# An antibody Fv against an XRE family regulator

An aspartate in a loop between two helices is the landmark of this site, with a glutamate and an arginine just before it and a valine just after. The target is an XRE family transcriptional regulator from Eubacteriales, and the binder is an antibody Fv. All structures and effects on binding here are computational judgments from a predicted interface, not measurements.

Target sequence: MREKKAINIEIGERVKAAREQADITQEQLAERIDVSTQYVSDLERGVVGISVPTLKNLCVALGISSDRILFGQAQGGSMPALTDKCRVLSPSQSAMLADIIDSFIQAILSERQKQEP

Starting Fv: VH: EVQLQESGPSLVKPSQTLSLTCSVTGDSDDYYLSSWIRKFPGNKLEYMGYIADKDRSYYHPSLKSRISITRDTSKNQYYLQLNSVTTEDTATYYCAREMQAYWGQGTSVTVSS VL: DIVLTQSPATLSVTPGDSVSLSCRASQSIGIFLHWYQQKSHESPRLLIKYASIRESGIPSRFSGSGSGTDFTLSINSVETEDFGMYFCQQSFGTPKTFGGGTKLEIK

Structure prediction before any mutation:
Amino acid sequence: MREKKAINIEIGERVKAAREQADITQEQLAERIDVSTQYVSDLERGVVGISVPTLKNLCVALGISSDRILFGQAQGGSMPALTDKCRVLSPSQSAMLADIIDSFIQAILSERQKQEP
Amino acid sequence: EVQLQESGPSLVKPSQTLSLTCSVTGDSDDYYLSSWIRKFPGNKLEYMGYIADKDRSYYHPSLKSRISITRDTSKNQYYLQLNSVTTEDTATYYCAREMQAYWGQGTSVTVSS
Amino acid sequence: DIVLTQSPATLSVTPGDSVSLSCRASQSIGIFLHWYQQKSHESPRLLIKYASIRESGIPSRFSGSGSGTDFTLSINSVETEDFGMYFCQQSFGTPKTFGGGTKLEIK
């Protein structure tokens, strides 16, 4: 008895959505990530899983985060979630937030230097 | 890990068929493309073609009429056959999964009478 | 076919120099440009994938940049082991094609 794994179906649907959003064919994606067109078709239909090397190439080729493929939108991925939170800000508020981020990064870098042996 | 090794003749006469074998050892996922690439005298590289899962092949258009790339999965081998060779086919031939950084050592083939 | 034009054809340098090698595509290929090194009597060695992603085990003095039609491989502080041929390759369109190569040689 053979059935598709739920995780493969979820990943496959997200791969298909990302590829279609990029407006490229399965053949184009396959060539760009160095796999067969049949593999891309099987991956999108949830028939096969995705290996880590292939996931890396796919994310680079599509210009997307692995979190979008593995977990979908808003799955606690740090930078996409931060960007979404910022959408409510005015231009002046965004400038203020940039200053806050600068100060935080400076504090983090200062703490790393204090921890040097 | 994955290792590739070319074998075959080093000398072939014009108009004959060049036949090369690539032996693959180690774990190999048949989702990746198994390619033949050659380097001419003068250091020019040509991507000849590949074989993919379910024995589908793709060939460079300039070679399509005389090239064949096939596979025997029971032996972990894939093959290049190039018909009607001329002296312009003199090259070093590589089997490769080049985007995974796996290359054979290359085999030098001279086409001369 | 998508033509990749590499320049210069030959680049003569002293160890310790920093250099840049150019690859230009006949049409936009996005980021689908890869760099290989080939030393005498060796197989090609993958250096950079997707214009800028260094392959595992490749020294950090190698870097790639560019997108679209213009691509650069940079070698910061050339070492004696770096001399040899450098090729770009595109995987954007079929057939996959290689550039004509740049020979990096000792001055």
């Amino acid at each position: 008895m053979r059935e598709k794994k739920a995780i493969n179906i979820e990943i496959g649907e997200r791969v298909k959505a990302a590829r279609e959003q990029a407006d490229i064919t399965q053949e184009q994606l396959a060539e760009r990530i160095d796999v067969s067109t049949q593999y891309v078709s099987d991956l999108e239909r949830g028939v096969v899983g995705i290996s880590v090397p292939t996931l890396k190439n796919l994310c680079v080729a599509l210009g997307i985060s692995s979190d979008r493929i593995l977990f979908g939108q808003a799955q606690g991925g740090s930078m996409p979630a931060l960007t979404d939170k910022c959408r409510v800000l005015s231009p002046s508020q965004s400038a203020m937030l940039a200053d806050i981020i600068d100060s935080f990064i400076q504090a983090i870098l200062s703490e790393r230097q204090k921890q040097e042996p | 890990e994955v290792q590739l090794q070319e074998s075959g003749p080093s000398l072939v006469k014009p108009s004959q068929t060049l036949s090369l074998t690539c032996s693959v050892t180690g774990d190999s996922d048949d989702y990746y493309l198994s390619s033949w690439i050659r380097k001419f005298p003068g250091n020019k590289l040509e991507y000849m073609g590949y074989i993919a899962d379910k024995d589908r092949s793709y060939y460079h258009p300039s070679l399509k009429s005389r090239i064949s790339i096939t596979r025997d999965t029971s032996k972990n081998q894939y093959y290049l056959q190039l018909n009607s060779v001329t002296t312009e086919d003199t090259a070093t031939y590589y089997c490769a999964r080049e985007m995974q950084a796996y290359w054979g050592q290359g085999t030098s083939v001279t086409v001369s009478s | 076919d998508i033509v990749l034009t590499q320049s210069p054809a030959t680049l003569s340098v002293t160890p310790g120099d920093s250099v840049s090698l150019s690859c230009r595509a006949s049409q936009s290929i996005g980021i689908f440009l890869h760099w290989y090194q080939q030393k005498s009597h060796e197989s090609p060695r993958l250096l950079i994938k997707y214009a800028s992603i260094r392959e595992s085990g490749i020294p950090s003095r190698f870097s790639g940049s560019g997108s679209g039609t213009d691509f650069t491989l940079s070698i910061n502080s050339v070492e004696t082991e770096d001399f040899g041929m450098y090729f770009c390759q595109q995987s954007f369109g079929t057939p996959k094609t290689f550039g004509g190569g740049t020979k990096l040689e000792i001055k």

Binder residues are marked HC (heavy chain) or LC (light chain), and unmarked residues belong to the target. Numbering runs sequentially along each chain.

At the start, the heavy chain covers the loop from Asp34 to Ser36 and reaches Gln38, Tyr39, Val48, Ser51 and Thr54. The light chain meets Glu31, Arg32 and Asp34, along with the helix bearing Asn57, Val60 and Ala61. Each mutant is made from the running best and compared with it.

## 1. HC Y31H + LC T94P

With HC Y31H in CDR-H1 and LC T94P in CDR-L3, the modelled interaction gets stronger, and the pair becomes the running best. HC His31 keeps the tyrosine's backbone-to-backbone hydrogen bond with Ser36 and its contact with Tyr39, but not with Val48. LC Pro94 only grazes Glu31, as the threonine did, while the LC Phe92 backbone gains a hydrogen bond to Arg32. Proline may steady that loop, but neither substitution can be credited alone.

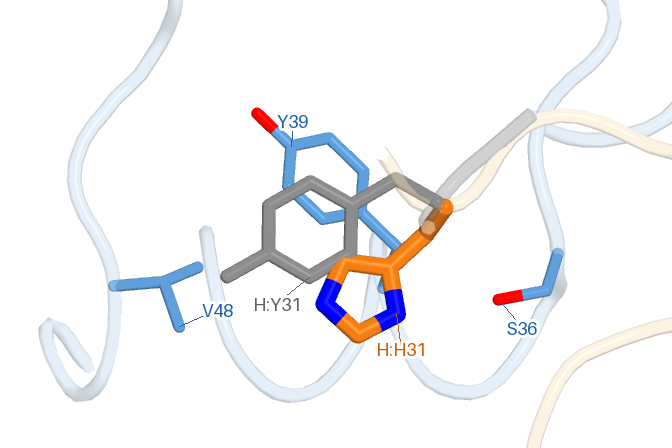
HC Y31H beside Ser36, Tyr39 and Val48, with the old side chain in gray, the new one in orange and target residues in blue. Dashes in these pictures mark polar contacts in a single prediction; a bond that most other predictions lack is treated as absent in the text.

## 2. HC D53N

HC D53N, in CDR-H2, comes out behind in the prediction and is dropped. Aspartate and asparagine both hydrogen-bond to Ser36 here. The substitution removes a charge while preserving shape, and the contacts do not explain the setback.

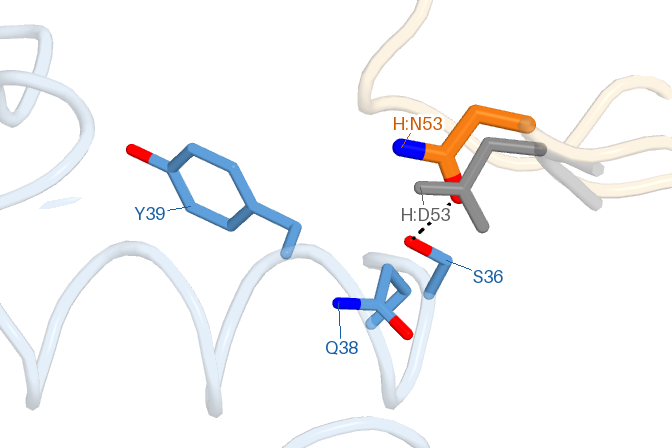
HC D53N beside Ser36, Gln38 and Tyr39.

## 3. HC L33S

HC L33S, in CDR-H1, is expected to hurt badly and is discarded. The leucine lies against Asp34 and Val35, whereas with serine the model cannot place the Fv reliably. A small polar side chain probably leaves too little surface to cover this loop.

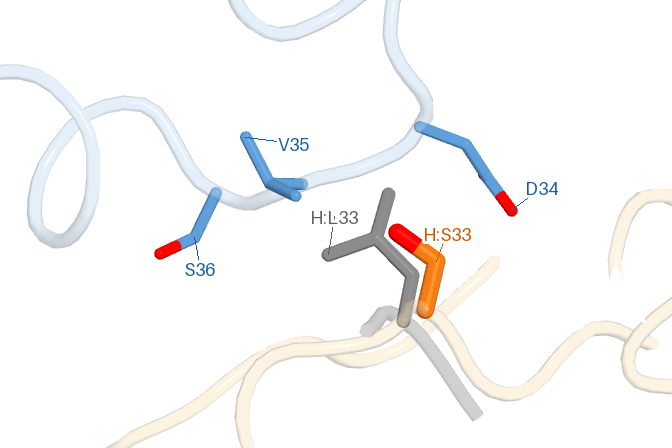
HC L33S beside Asp34, Val35 and Ser36.

## 4. HC L33I + LC I53N

Pairing HC L33I with LC I53N, in CDR-L2, is inferior by the score, so neither stays. HC Ile33 still contacts Asp34 and Val35 and adds a backbone-to-backbone hydrogen bond with Asp34. LC Asn53 still touches Val60, though an amide is a less natural partner for valine. HC Lys54 loses Gln38, and LC Phe92 loses its hydrogen bond to Arg32. Either substitution could be responsible.

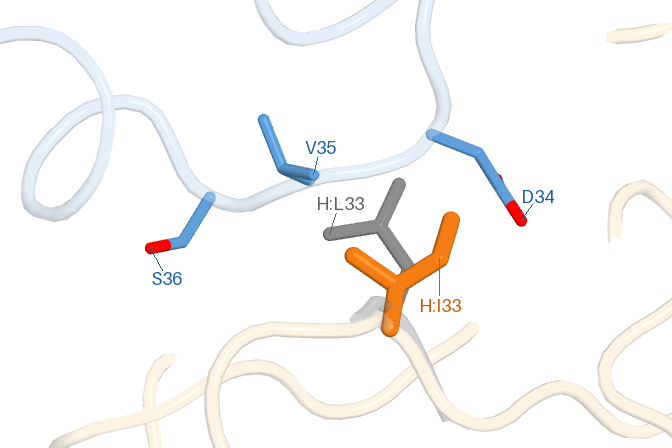
HC L33I beside Asp34, Val35 and Ser36.

## 5. HC L33N

The HC L33N mutant is expected to be a weaker binder, and leucine remains. Asparagine keeps the Val35 contact and trades packing on Asp34 for a hydrogen bond. HC Tyr50 also gains a hydrogen bond to Glu31, and HC Asp53 rests against Ser36. Asparagine's size may explain why it fares less badly than serine, but the extra polar contacts apparently cannot replace leucine's hydrophobic fit.

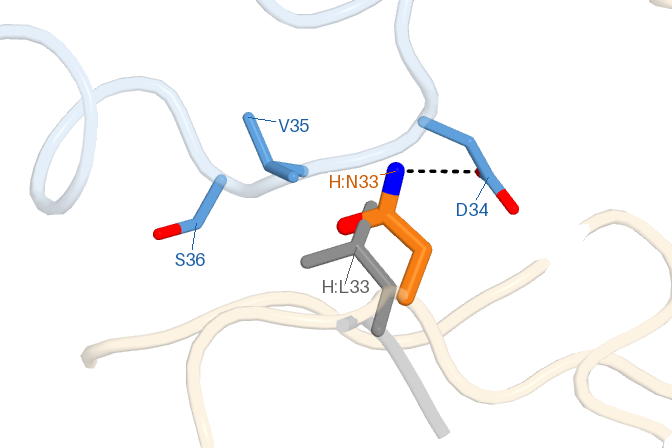
HC L33N beside Asp34, Val35 and Ser36.

## 6. LC S91A

LC S91A, in CDR-L3, comes out ahead in the prediction and joins the running best. Both serine and alanine make only glancing contact with Glu31 and Arg32. Across the interface, HC His31 loses its Ser36 hydrogen bond, HC Tyr32 leaves Val35, and HC Asp53 approaches the like-charged Asp42. None of this accounts for the gain, so removing the hydroxyl may act indirectly, through the loop's own packing.

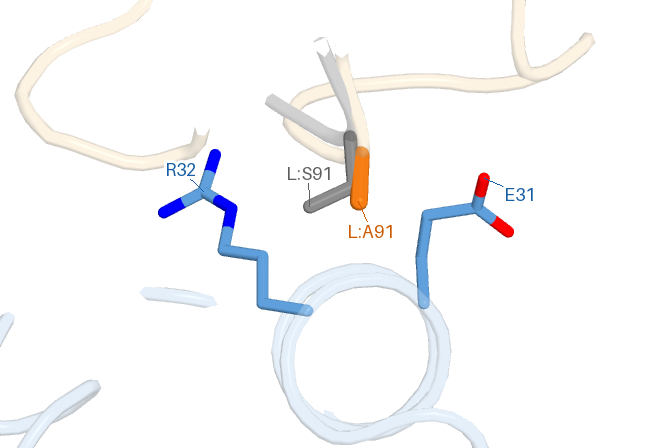
LC S91A beside Glu31 and Arg32.

## 7. HC D29E

HC D29E, in CDR-H1, leaves the modelled interaction essentially unchanged and is not kept. Either acid just brushes Ser51, so an extra methylene at this rim position seems to have little to act on.

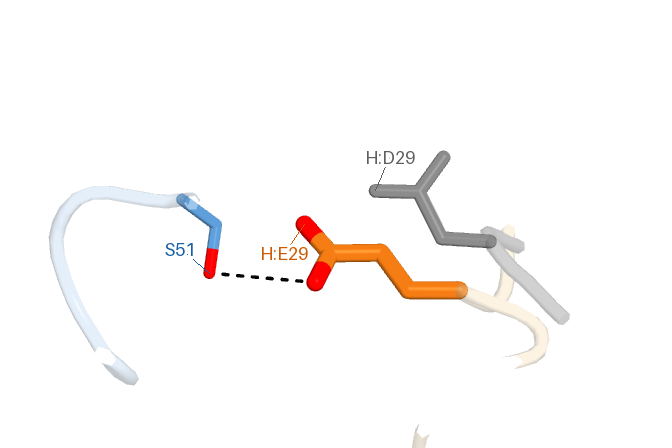
HC D29E beside Ser51.

## 8. LC Y50T

With LC Y50T, in CDR-L2, the modelled interaction gets much weaker, and tyrosine stays. The tyrosine lies on Asn57 and Val60 and hydrogen-bonds to the Arg32 backbone, linking two helices. Threonine keeps only Val60, and LC Pro94 loses contact with Glu31. HC His31 regains its Ser36 bond, and both it and HC Tyr32 touch Val35, without making up the loss. Threonine is probably too short to span the helices.

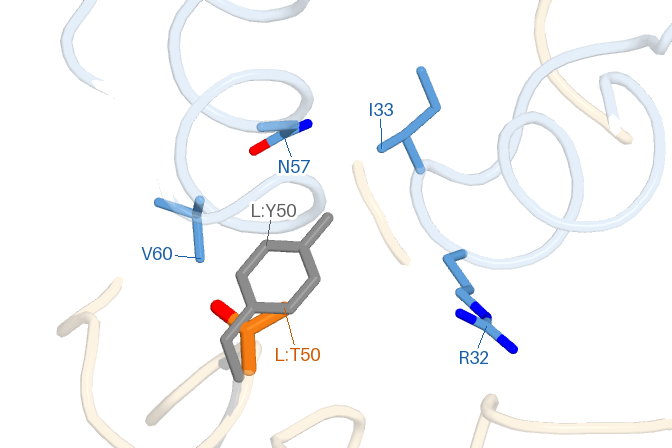
LC Y50T beside Arg32, Ile33, Asn57 and Val60.

## 9. LC I31V

LC I31V, in CDR-L1, is expected to hurt and is set aside. Isoleucine only just reaches Val60, and valine, one carbon smaller, has no consistent target contact. The heavy chain also shifts, regaining contacts with Val35, Ser36 and Gln38 while HC Tyr32 loses its hydrogen bond to Ser51. The isoleucine may help seat the Fv, though so light a contact is a thin explanation.

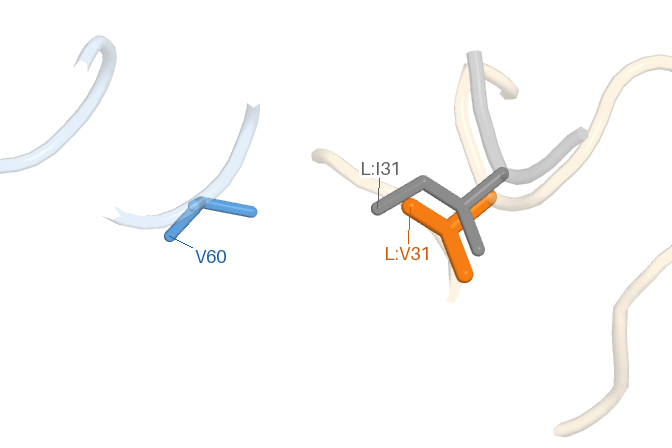
LC I31V beside Val60.

## 10. LC F32D

LC F32D, also in CDR-L1, is far inferior by the score and is rejected. The phenylalanine ring rests against Arg32 and Ala61, and with aspartate no dependable binding pose emerges. An acid might seem a good match for arginine, but this spot appears to need a broad nonpolar face against the arginine's long side chain and the alanine's methyl.

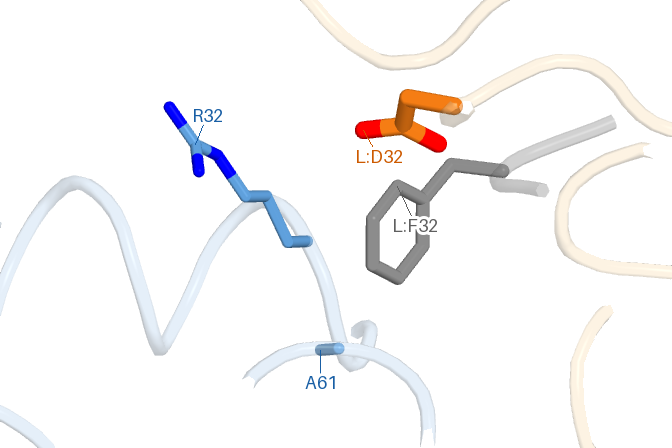
LC F32D beside Arg32 and Ala61.

## 11. LC K96N

LC K96N, in CDR-L3, falls far behind in the prediction, so lysine is retained. The lysine forms a salt bridge with Asp34, whereas the shorter, neutral asparagine offers only a hydrogen bond to Glu31. LC Pro94 also loses its Glu31 contact. This acidic patch probably needs a positive charge on a long side chain.

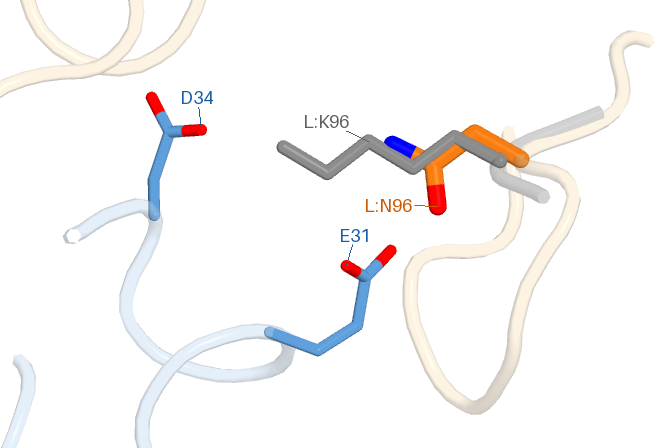
LC K96N beside Glu31 and Asp34.

## 12. LC Y50N

The LC Y50N mutant is expected to be a much weaker binder and goes no further. Like threonine, asparagine touches Val60 but loses both Asn57 and the hydrogen bond to the Arg32 backbone. A polar group alone seems insufficient without the ring to carry it across.

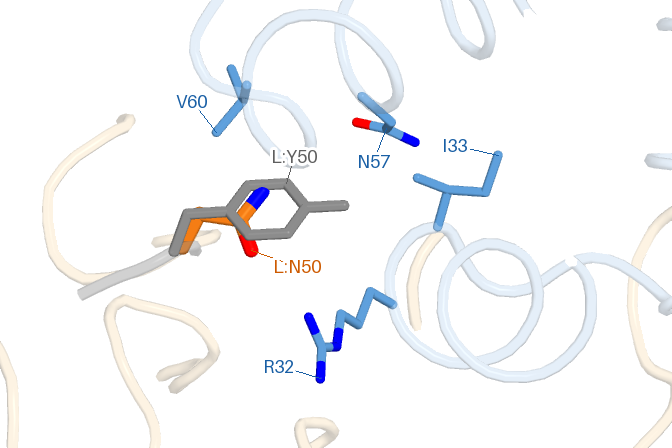
LC Y50N beside Arg32, Ile33, Asn57 and Val60.

## 13. LC Y50L

LC Y50L weakens the modelled interaction, and the running best stands. Leucine preserves the packing on Asn57 and Val60 but cannot bond to the Arg32 backbone. Heavy-chain contacts shift too, with gains at Ile33, Val35 and Ser36, loss of the Ser51 bond, and HC Asp53 moving away from Asp42. The penalty is milder than with threonine or asparagine, suggesting that tyrosine's bulk and hydroxyl both contribute.

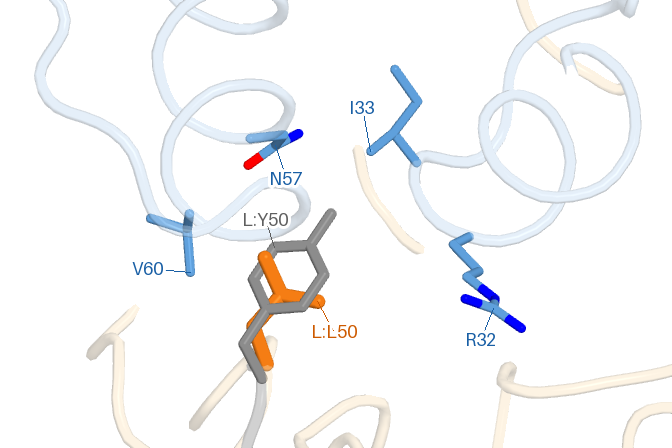
LC Y50L beside Arg32, Ile33, Asn57 and Val60.

## 14. HC E98Y

HC E98Y, in CDR-H3, is superior by the score and enters the running best. The glutamate sat close to Asp34, placing two negative charges together. Tyrosine removes that pairing and lies against Pro53. Relief of repulsion is a plausible cause, and the ring contact may add to it.

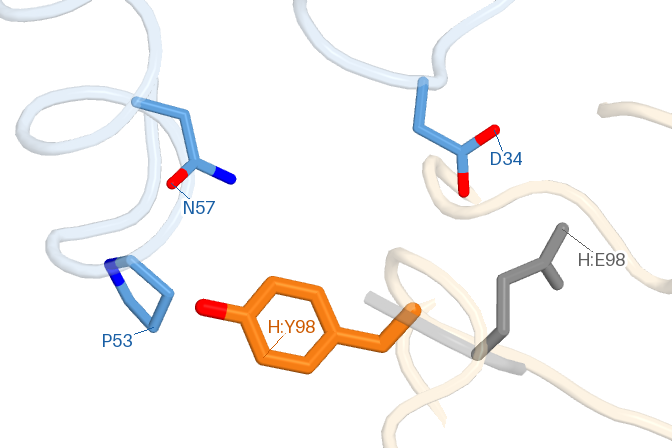
HC E98Y beside Asp34, Pro53 and Asn57, with the old binder laid onto the new pose.

## 15. HC D53N

On the updated background, HC D53N comes out level in the prediction and is not adopted. The aspartate now lies near Asp42, while asparagine has no lasting target contact, and HC Tyr32 loses its Ser51 bond. Removing this like-charge pairing brings no net gain, perhaps because HC Lys54 already offsets Asp42. The same substitution was unfavorable in mutant 2, so its effect appears to depend on context.

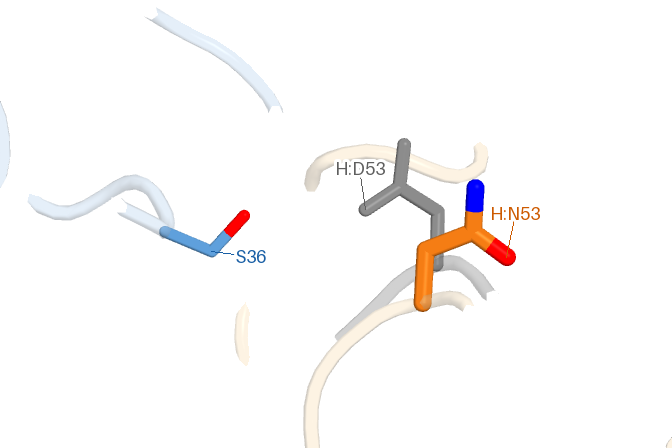
HC D53N beside Ser36.

## 16. HC Y98R

HC Y98R is expected neither to help nor to hurt, so tyrosine stays. Arginine gives up Pro53 and only skims Asp34, forming no salt bridge. HC Met99 gains contact with Ile33, while HC Lys54 loses its salt bridge to Asp42. Since two such different residues fare alike, the gain in mutant 14 probably owes more to removing the acid than to adding a ring.

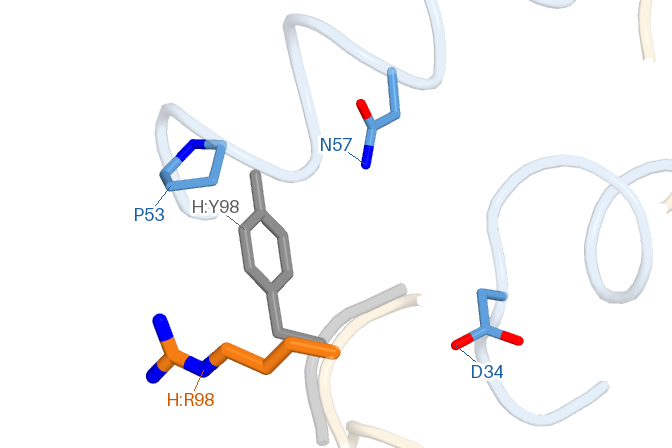
HC Y98R beside Asp34, Pro53 and Asn57.

## 17. HC D53N + LC K96R

Together, HC D53N and LC K96R are about equal to the running best by the score, and neither is carried forward. HC Asn53 again has no regular partner. LC Arg96 keeps the salt bridges that lysine now makes with Glu31 and Asp34, and adds a hydrogen bond to the Glu31 backbone. CDR-H1 rearranges around Val35 and Ser36, and the Ser51 bond and Asp42 salt bridge are lost. As HC D53N alone is neutral on this background, arginine looks like an acceptable stand-in for lysine.

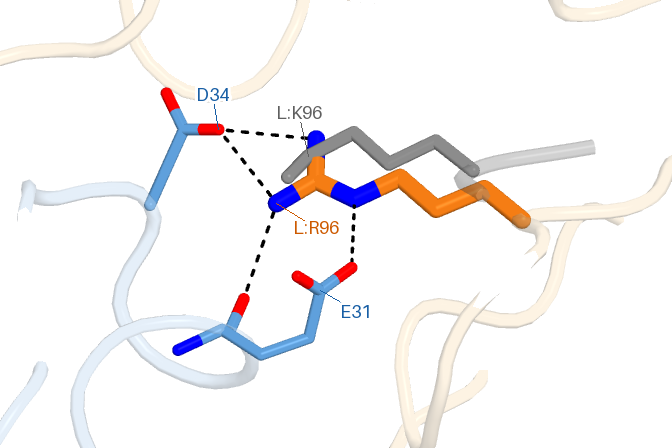
LC K96R beside Glu31 and Asp34.

## 18. HC Y32V

With HC Y32V, in CDR-H1, the modelled interaction holds steady, and the substitution is not taken up. Valine loses the tyrosine's hydrogen bond to Ser51 and finds no stable contact of its own. HC Tyr98 leaves Pro53, while HC Met99 gains Ile33. Both lost contacts seem dispensable, or at least replaceable.

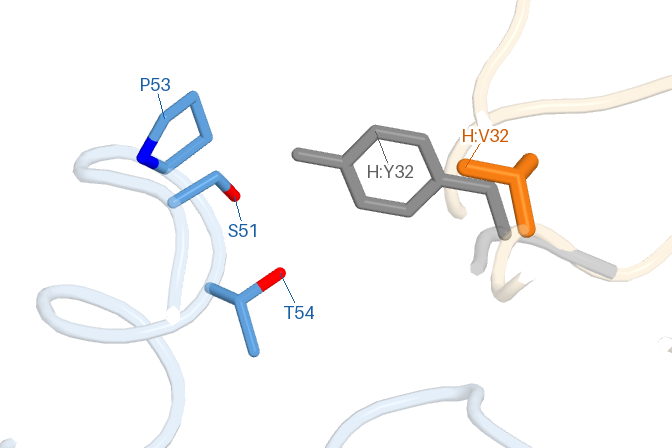
HC Y32V beside Ser51, Pro53 and Thr54.

## The final design

The overall best is mutant 14, carrying HC Y31H + HC E98Y + LC S91A + LC T94P. It comes out far ahead of the starting Fv in the prediction, with a confidently modelled interface.

Final Fv: VH: EVQLQESGPSLVKPSQTLSLTCSVTGDSDDHYLSSWIRKFPGNKLEYMGYIADKDRSYYHPSLKSRISITRDTSKNQYYLQLNSVTTEDTATYYCARYMQAYWGQGTSVTVSS VL: DIVLTQSPATLSVTPGDSVSLSCRASQSIGIFLHWYQQKSHESPRLLIKYASIRESGIPSRFSGSGSGTDFTLSINSVETEDFGMYFCQQAFGPPKTFGGGTKLEIK

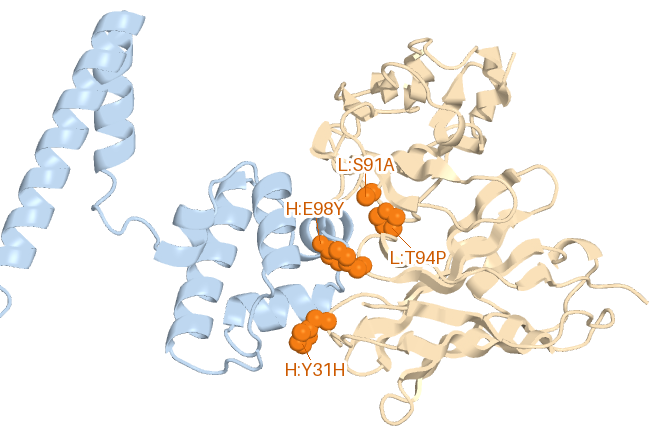
The whole final complex, with the target in pale blue, the binder in pale orange and the side chains that differ from the start as orange spheres.

## What this target wants

Around Asp34, the predictions favor a long, positively charged side chain at LC 96, either lysine or apparently arginine, that can also reach Glu31. They favor leucine at HC 33 to cover Asp34 and Val35, and no acid at HC 98, where tyrosine and arginine serve equally well.

On the helices, they favor tyrosine at LC 50, packing against Asn57 and Val60 while bonding to the Arg32 backbone, and phenylalanine at LC 32 against Arg32 and Ala61. Isoleucine is preferred to valine at LC 31 and alanine to serine at LC 91, for less clear reasons. HC His31 and LC Pro94 are supported only as a pair.

HC 29 and HC 32 tolerate the substitutions tried, while neutralizing HC Asp53 offers no predicted gain. Above all, the predictions argue against small polar residues at HC 33, LC 32, LC 50 and LC 96, even where they offer a new hydrogen bond.